# Side-chain swaps in a minibinder for CutA

The target was the divalent-cation tolerance protein CutA from Catenovulum.

Target sequence: MKCLTPIQISVACADKDEAQKIAKVLLEQNLAACCQITENLLSIYKWQGKVEQANECMLVIKSVRSCFEQISQQVKRIHSYQVAEIIALEIQEIEPAYEQWLLEQINSKTTPISPKNR

Starting minibinder sequence: GSLEERERRLTREELREIERLIREAAEALERGDREGVLEALRRIKRIIRRAKTEAAEFQIRHLERAEESGREEDLRSVIRKLKRGFRGAADYYR

Folding the sequences together gives this model.
Amino acid sequence: MKCLTPIQISVACADKDEAQKIAKVLLEQNLAACCQITENLLSIYKWQGKVEQANECMLVIKSVRSCFEQISQQVKRIHSYQVAEIIALEIQEIEPAYEQWLLEQINSKTTPISPKNR
Amino acid sequence: GSLEERERRLTREELREIERLIREAAEALERGDREGVLEALRRIKRIIRRAKTEAAEFQIRHLERAEESGREEDLRSVIRKLKRGFRGAADYYR
């Protein structure tokens, strides 16, 4: 299992404010390289035997596999839904420069350091 | 440290009561019984507060905004949010 495997995580959120709060926390903690929010998501589902619908937001998170548990914990702490919809997919193909950028954001706690020994 | 009840998770019984109250609020709204809607929402808030989580506080703020407005559209919107937020909660309790 590769802990730095890039993944995309989808989280259904009640509204934009919730999605933004989650995104800010994940970015501040270097758990995500970026987050994208899609508004006006129409969800159709059954509730107590009836077809219901809701307008939601989708939070899409770019990260790595080793961060999933921590991301899930932060989402659940903030998320208003009792049964969280948190789904991760491994990224099969990724443009190499973008992958390098993604990995650097996850490890960005260290500023690039000038070589000291040569 | 202080023993804050981080496991102030709602019980399956509390989740079932919330689901019943959501249905009650929705039915009251459909028949124009505004006071019935508000009473059901107040009872839902009372249960949700037991969790003492950030998620619970977020949910309570949404309910309070709709109650303060009192407009039918806002009450309908928050009822839809409650239905989504508690979807599967009692049945998929862990």
């Amino acid at each position: 299992m590769k802990c730095l495997t890039p993944i995309q995580i989808s989280v259904a959120c009640a509204d934009k404010d919730e999605a933004q709060k989650i995104a800010k926390v994940l970015l501040e903690q270097n758990l995500a390289a970026c987050c994208q929010i899609t508004e006006n998501l129409l969800s159709i589902y059954k509730w107590q035997g009836k077809v219901e619908q809701a307008n939601e937001c989708m939070l899409v998170i770019k990260s790595v596999r080793s961060c999933f548990e921590q991301i899930s914990q932060q989402v659940k702490r903030i998320h208003s839904y009792q049964v969280a919809e948190i789904i991760a997919l491994e990224i099969q193909e990724i443009e190499p420069a973008y992958e390098q950028w993604l990995l650097e954001q996850i490890n960005s706690k260290t500023t690039p350091i000038s070589p000291k020994n040569r | 440290g202080s023993l804050e009840e981080r496991e102030r998770r709602l019980t399956r019984e509390e989740l079932r009561e919330i689901e019943r109250l959501i249905r009650e609020a929705a039915e009251a709204l459909e028949r124009g019984d505004r006071e019935g809607v508000l009473e059901a929402l107040r009872r839902i808030k009372r249960i949700i507060r037991r969790a003492k989580t950030e998620a619970a506080e977020f949910q309570i703020r949404h309910l309070e905004r709709a109650e303060e407005s009192g407009r039918e559209e806002d009450l309908r919107s928050v009822i839809r949010k409650l239905k989504r937020g508690f979807r599967g909660a009692a049945d998929y309790y862990r």

All structures, and all judgments of whether binding rose, fell or held, were computed rather than measured.

## 1. His62Trp

Binder His62, in helix 4, hydrogen-bonded to target Asp15. With His62Trp, the complex was predicted to form more readily than with the starting design, and this variant became the baseline.

Tryptophan kept the hydrogen bond and also lay against target Ala14 and Ser80, while binder Lys81 gained a salt bridge to Asp15. The indole probably suited this site because it combines an NH donor with a broad surface to bury.

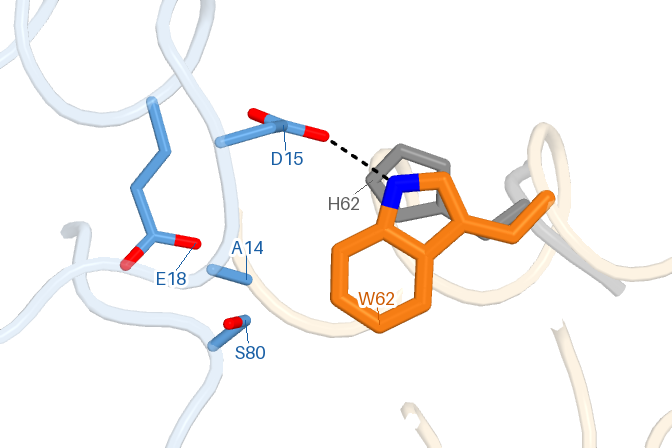
His62Trp beside target Ala14, Asp15, Glu18 and Ser80, with the old side chain gray, the new one orange and target residues blue. Dashes in these pictures mark polar contacts in a single prediction; the text follows the consensus of the predictions, so the two can differ.

## 2. Ala89Met

Binder Ala89, in a loop after helix 5, rested against target Gln82. Ala89Met left the predicted hold on the target far looser than the baseline's, and alanine stayed.

The variant could not be placed reliably on the target. Methionine may have been too long for a space that fitted a methyl group.

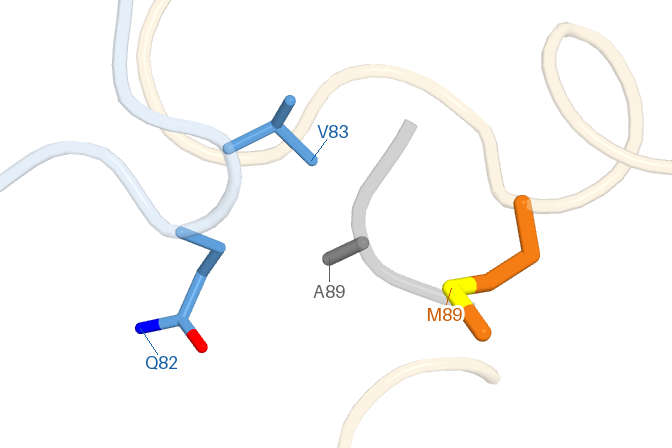
Ala89Met, laid onto the earlier design's pose, near target Gln82 and Val83.

## 3. Trp62Arg

Binder Trp62 covered target Ala14 and Ser80 and hydrogen-bonded to Asp15. Predicted binding deteriorated after Trp62Arg, so tryptophan was kept.

Arginine formed salt bridges with target Asp15 and Glu18 and a hydrogen bond to Ser80, but the ring's packing was gone, as was the bridge from binder Lys81 to Asp15. Exposed charge pairs compete with water, and here they were apparently worth less than buried surface.

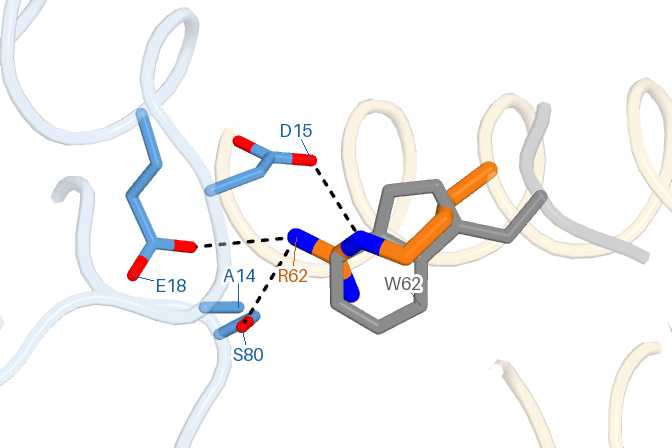
Trp62Arg among target Ala14, Asp15, Glu18 and Ser80.

## 4. Glu19Gln and Phe86Leu

Binder Glu19, in helix 2, grazed target Trp47 and Gln48, and binder Phe86, in helix 5, leaned on target Gln82. With Glu19Gln and Phe86Leu together, the models showed looser binding, and neither was kept.

No dependable pose emerged. One swap removed a charge and the other an aromatic ring, but their effects could not be separated.

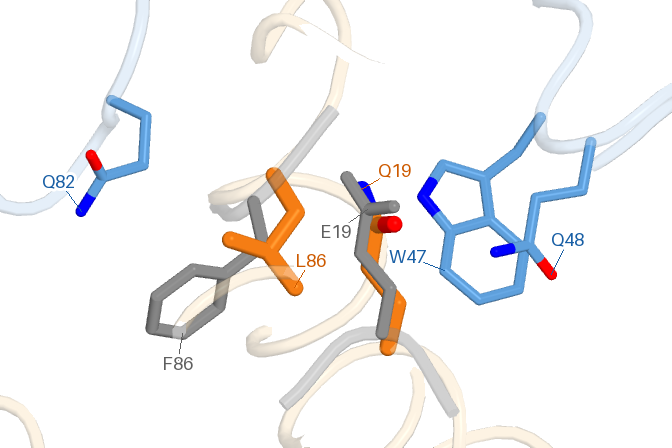
Phe86Leu and Glu19Gln with target Trp47, Gln48 and Gln82.

## 5. Arg84Leu

Binder Arg84, in helix 5, lay along target Tyr45, Ala54, Glu56 and Tyr81. It formed salt bridges with Glu56 and Glu85, and its backbone hydrogen-bonded to Tyr45. With Arg84Leu, the complex was expected to form less readily, and arginine remained.

Leucine touched the same surface but lost the salt bridges and the backbone bond, and binder Arg87 came away from target Tyr45 and Trp47. This acidic site seemed to need a positive charge as well as nonpolar contact.

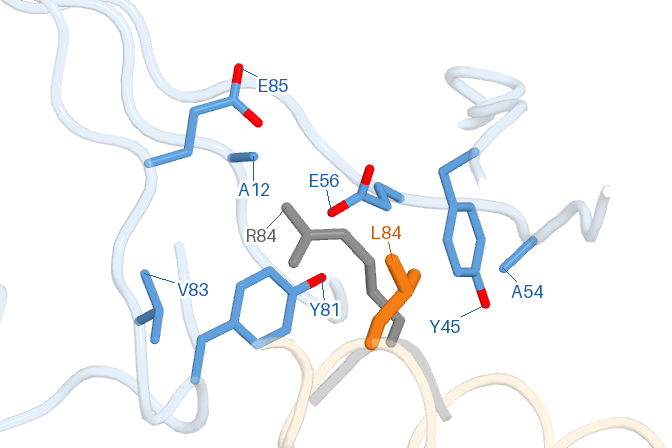
Arg84Leu amid target Ala12, Tyr45, Ala54, Glu56, Tyr81, Val83 and Glu85.

## 6. Phe58Trp

Binder Phe58, in helix 4, sat against Asp17, Glu18 and Lys21 of a target helix. Phe58Trp made the modelled hold tighter, and the variant became the baseline.

Tryptophan kept those contacts, reached target Ser80 and hydrogen-bonded to the backbone of Ile78. Elsewhere, binder Glu19 settled against target Trp47. The likely advantage was a larger ring carrying a donor that phenylalanine lacks.

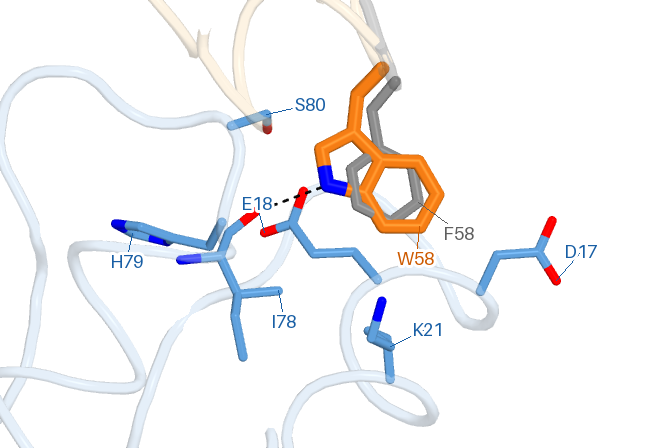
Phe58Trp beside target Asp17, Glu18, Lys21, Ile78, His79 and Ser80.

## 7. Arg84Ile

Binder Arg84 still lay along target Tyr45 and Tyr81 and paired with Glu56 and Glu85. Computed binding weakened after Arg84Ile, and the swap was dropped.

Isoleucine preserved the packing and, unlike leucine, the backbone bond to Tyr45. Both replacements lost the salt bridges, which pointed to charge as the missing feature, although both also cost binder Arg87 its contact with target Trp47.

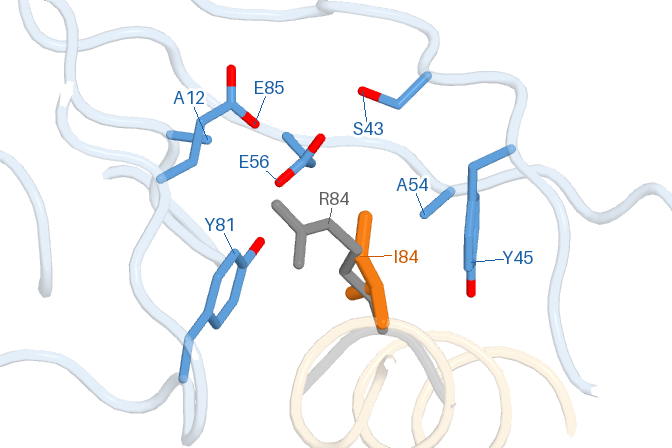
Arg84Ile amid target Ala12, Ser43, Tyr45, Ala54, Glu56, Tyr81 and Glu85.

## 8. Trp58Ser

Binder Trp58 spanned target Asp17, Glu18, Lys21 and Ser80 and bonded to the Ile78 backbone. Introducing Trp58Ser gave looser predicted binding, so tryptophan stayed.

Serine made no lasting contact, and binder Arg61 now sat near the like-charged target Lys21. A hydroxyl can donate a hydrogen bond, but this side chain was presumably too short to reach a partner or cover the surface.

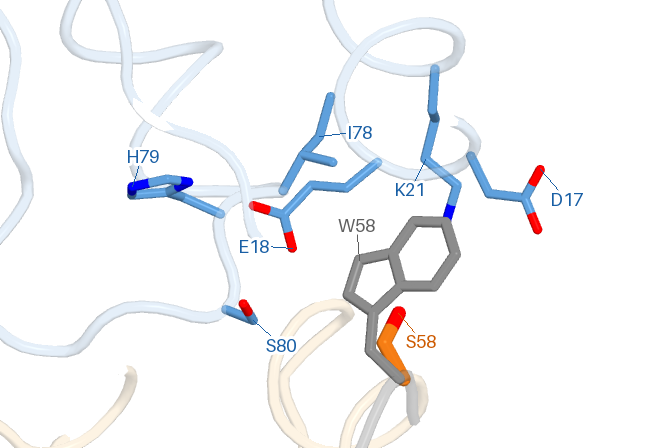
Trp58Ser facing target Asp17, Glu18, Lys21, Ile78, His79 and Ser80.

## 9. Gln59Thr and Arg87Tyr

Binder Gln59, in helix 4, hydrogen-bonded to the backbone of target Ser80, and binder Arg87, in the loop after helix 5, rested on target Tyr45 and Trp47. With Gln59Thr and Arg87Tyr, the complex was predicted to form far less readily, and both were discarded.

Tyrosine kept the aromatic neighbors, whereas threonine had no persistent contact, and binder Ala55 parted from Ser80. Lost reach at position 59 was a plausible cause, though neither swap was tested alone.

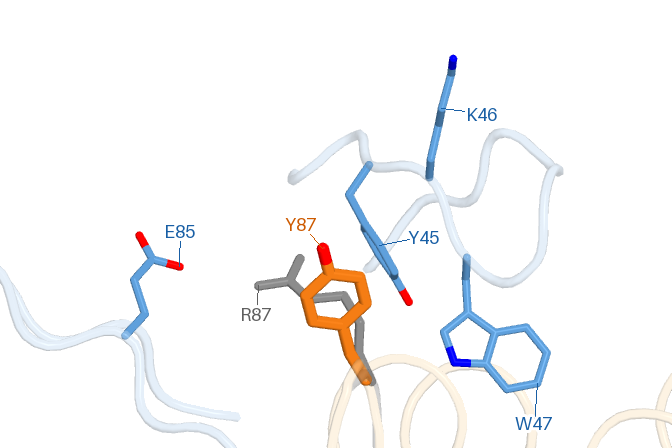
Arg87Tyr near target Tyr45, Lys46, Trp47 and Glu85.

## 10. Lys81Arg and Lys83Gln

In binder helix 5, Lys81 formed a salt bridge with target Asp15, while Lys83 lay against target Trp47 and paired with Glu52. Lys81Arg with Lys83Gln left the computed hold much looser, and the lysines were retained.

The models settled on no trustworthy arrangement. Glutamine cannot form a salt bridge, and arginine presents its charge on a bulkier group, so either swap might have contributed.

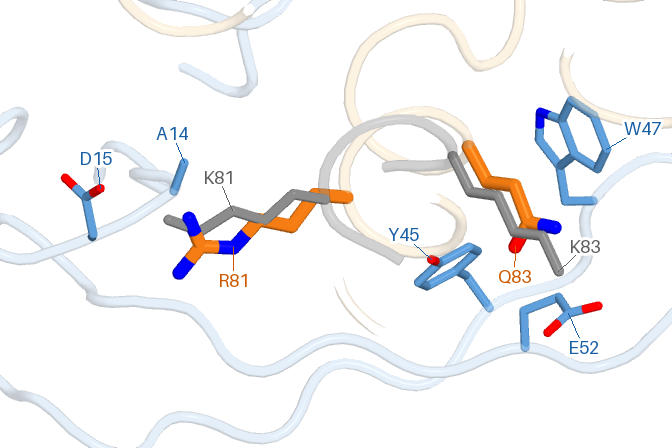
Lys83Gln and Lys81Arg with target Ala14, Asp15, Tyr45, Trp47 and Glu52.

## 11. Ala55Tyr and Arg80Tyr

Binder Ala55, in helix 4, touched target Ser80, and binder Arg80, in helix 5, only brushed target Tyr45 and Gln53. Predicted binding deteriorated sharply after Ala55Tyr and Arg80Tyr, and the baseline stood.

Tyr55 met target Ser80 and hydrogen-bonded to Gln82, Tyr80 found no stable partner, and binder Glu54 lost touch with target Ile78. Bulk at position 55 may have displaced the helix, but the pairing left the cause open.

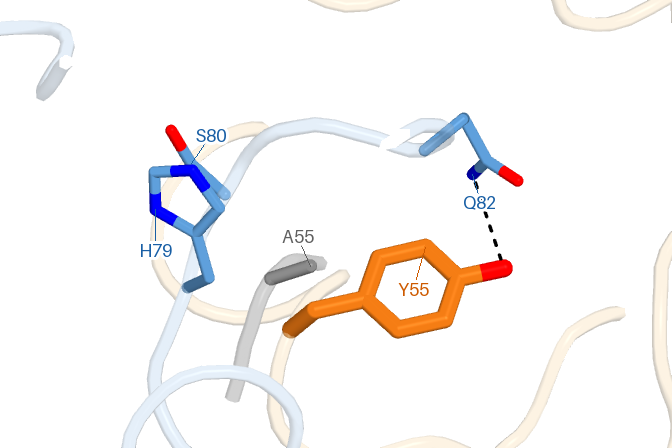
Ala55Tyr beside target His79, Ser80 and Gln82.

## 12. Arg80Glu

Binder Arg80 lay at the fringe of target Tyr45 and Gln53. With Arg80Glu alone, the prediction was looser binding, and the swap was not adopted.

Glutamate skimmed the same residues plus target Ala54 and Asn55, and binder Glu19 slipped off target Trp47. These faint contacts explained little. A negative charge may have been unwelcome near the target strand carrying Glu52 and Glu56.

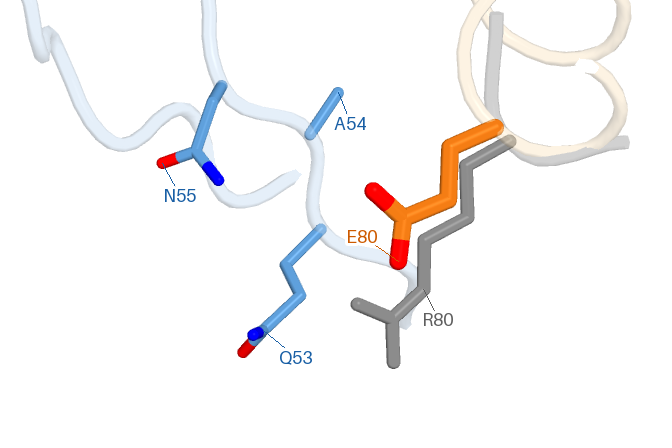
Arg80Glu near target Gln53, Ala54 and Asn55.

## 13. Glu19Asn

In this baseline, binder Glu19 rested against target Trp47. With Glu19Asn, the complex was expected to form less readily, so glutamate stayed.

Asparagine scarcely reached the ring. Its shorter chain may have mattered, but so may its lack of charge, which it shared with the glutamine tried earlier.

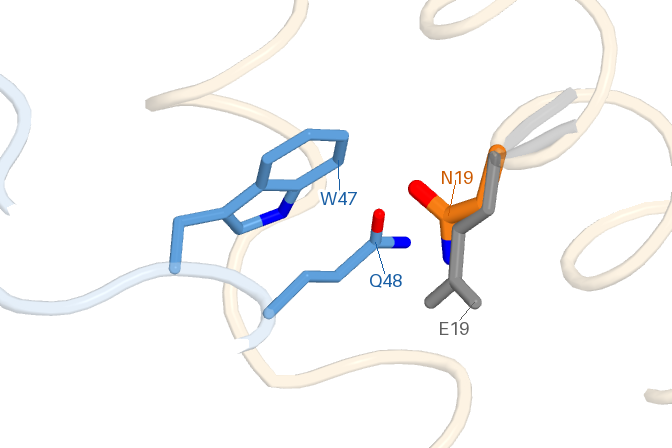
Glu19Asn near target Trp47 and Gln48.

## 14. Ala55Gly and Gln59Tyr

Binder Ala55 touched target Ser80, and binder Gln59, a helical turn away, hydrogen-bonded to that serine's backbone. Ala55Gly with Gln59Tyr left the predicted hold tighter, and the pair entered the baseline.

Tyrosine kept the hydrogen bond and added packing against Ser80, while glycine made only glancing contact with target residues Arg77 to Ser80. Binder Lys81 also gained a bond to the backbone of target Ala14. Removing the methyl group may have made room for the ring, but neither swap could be credited alone.

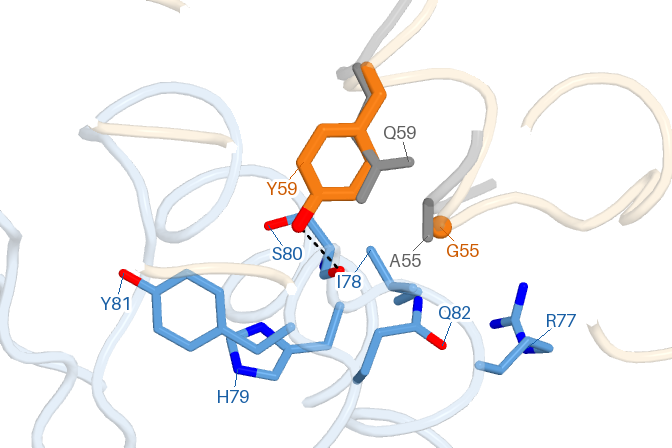
Ala55Gly and Gln59Tyr along target Arg77, Ile78, His79, Ser80, Tyr81 and Gln82.

## 15. Tyr59Phe and Arg84Gly

Binder Tyr59 lay against target Ser80 and bonded to its backbone, and binder Arg84 filled the site by target Tyr45, Tyr81, Glu56 and Glu85. Modelled binding fell steeply after Tyr59Phe and Arg84Gly, and neither was carried forward.

Phenylalanine kept the packing but, lacking a hydroxyl, lost the hydrogen bond. Glycine gave up the salt bridges and nearly all other contact. The earlier swaps at position 84 suggested that losing arginine contributed, while the hydroxyl's share remained unknown.

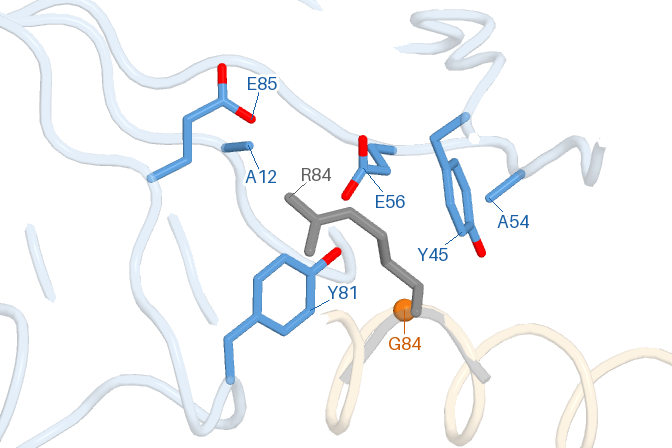
Arg84Gly amid target Ala12, Tyr45, Ala54, Glu56, Tyr81 and Glu85.

## 16. Arg87Leu

Binder Arg87 lay across target Tyr45 and Trp47. Introducing Arg87Leu gave essentially steady predicted binding, and the baseline was unchanged.

Leucine touched the same rings, and binder Lys83 gained a backbone hydrogen bond to Trp47. In contrast to position 84, this position seemed to use arginine mainly for its nonpolar surface.

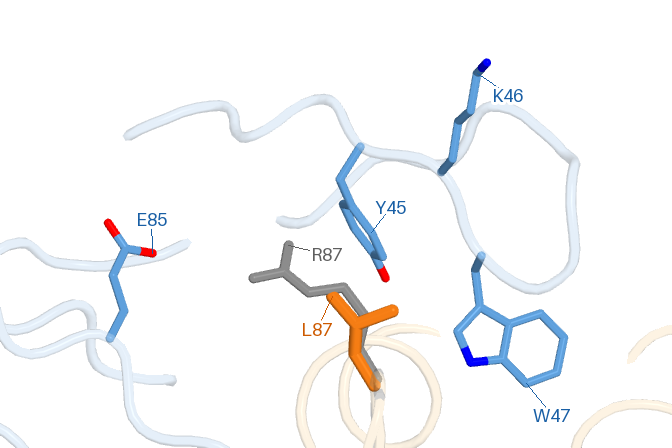
Arg87Leu near target Tyr45, Lys46, Trp47 and Glu85.

## 17. Arg23Lys

Binder Arg23, in helix 2, touched and hydrogen-bonded to target Gln48. With Arg23Lys, the complex was predicted to form about as readily, and arginine was left in place.

Lysine lost the bond and only grazed target Trp47 and Gln48, which suggested that this interaction contributed little.

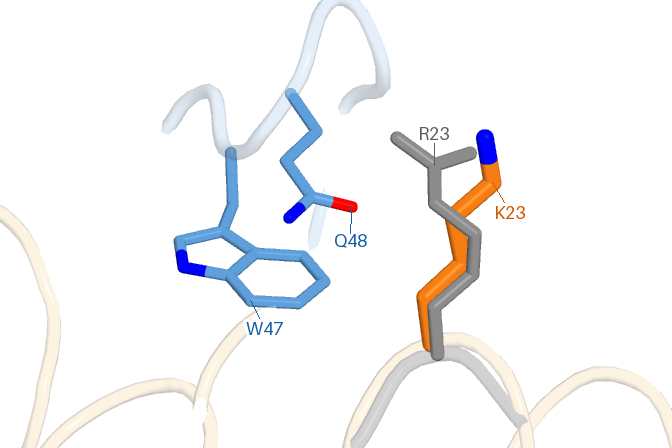
Arg23Lys near target Trp47 and Gln48.

## 18. Arg23Asn and Arg80Leu

Binder Arg23 bonded to target Gln48, while binder Arg80 hardly met target Tyr45 and Gln53. Arg23Asn with Arg80Leu left the computed hold much as it was, and the baseline was retained.

Asparagine hydrogen-bonded to target Trp47 and Gln48, leucine stayed peripheral, and binder Arg87 lost contact with Trp47. Neither arginine's charge appeared essential, though opposing effects could have cancelled.

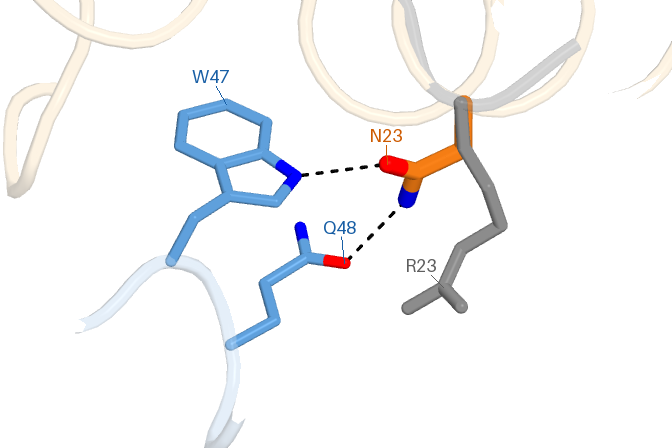
Arg23Asn near target Trp47 and Gln48.

## The resulting design

The best design was variant 14, which carried Ala55Gly, Phe58Trp, Gln59Tyr and His62Trp. It was predicted to bind far better than the start, with a confidently modelled interface.

Final sequence: GSLEERERRLTREELREIERLIREAAEALERGDREGVLEALRRIKRIIRRAKTEGAEWYIRWLERAEESGREEDLRSVIRKLKRGFRGAADYYR

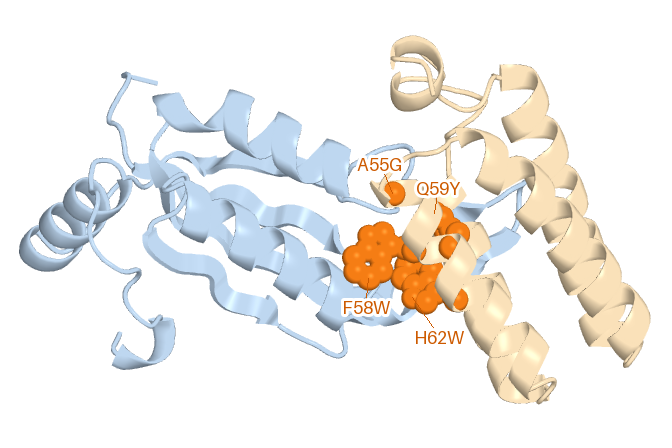
The whole final complex, with the target pale blue, the binder pale orange and side chains that differ from the start shown as orange spheres.

## What this target wanted from a binder

On binder helix 4, the predictions favored aromatic side chains that also donate hydrogen bonds: Trp58 toward the target's Ile78 backbone, Trp62 toward Asp15 and, in combination with Gly55, Tyr59 toward the Ser80 backbone. They disfavored serine at 58 and arginine at 62.

On helix 5, they favored Arg84, whose charge met target Glu56 and Glu85 and which neither leucine nor isoleucine could replace. The best design also kept binder Lys81 and Lys83 opposite target Asp15 and Glu52, and binder Gly85, Phe86 and a small Ala89 against target Gln82, though only Ala89 among these was tested alone.

Around target Trp47, the predictions favored keeping binder Glu19, accepted arginine or leucine at 87 and allowed latitude at 23. Other swaps to avoid were methionine at 89, glutamate at 80 and, less certainly because it was never isolated, a bulky ring at 55.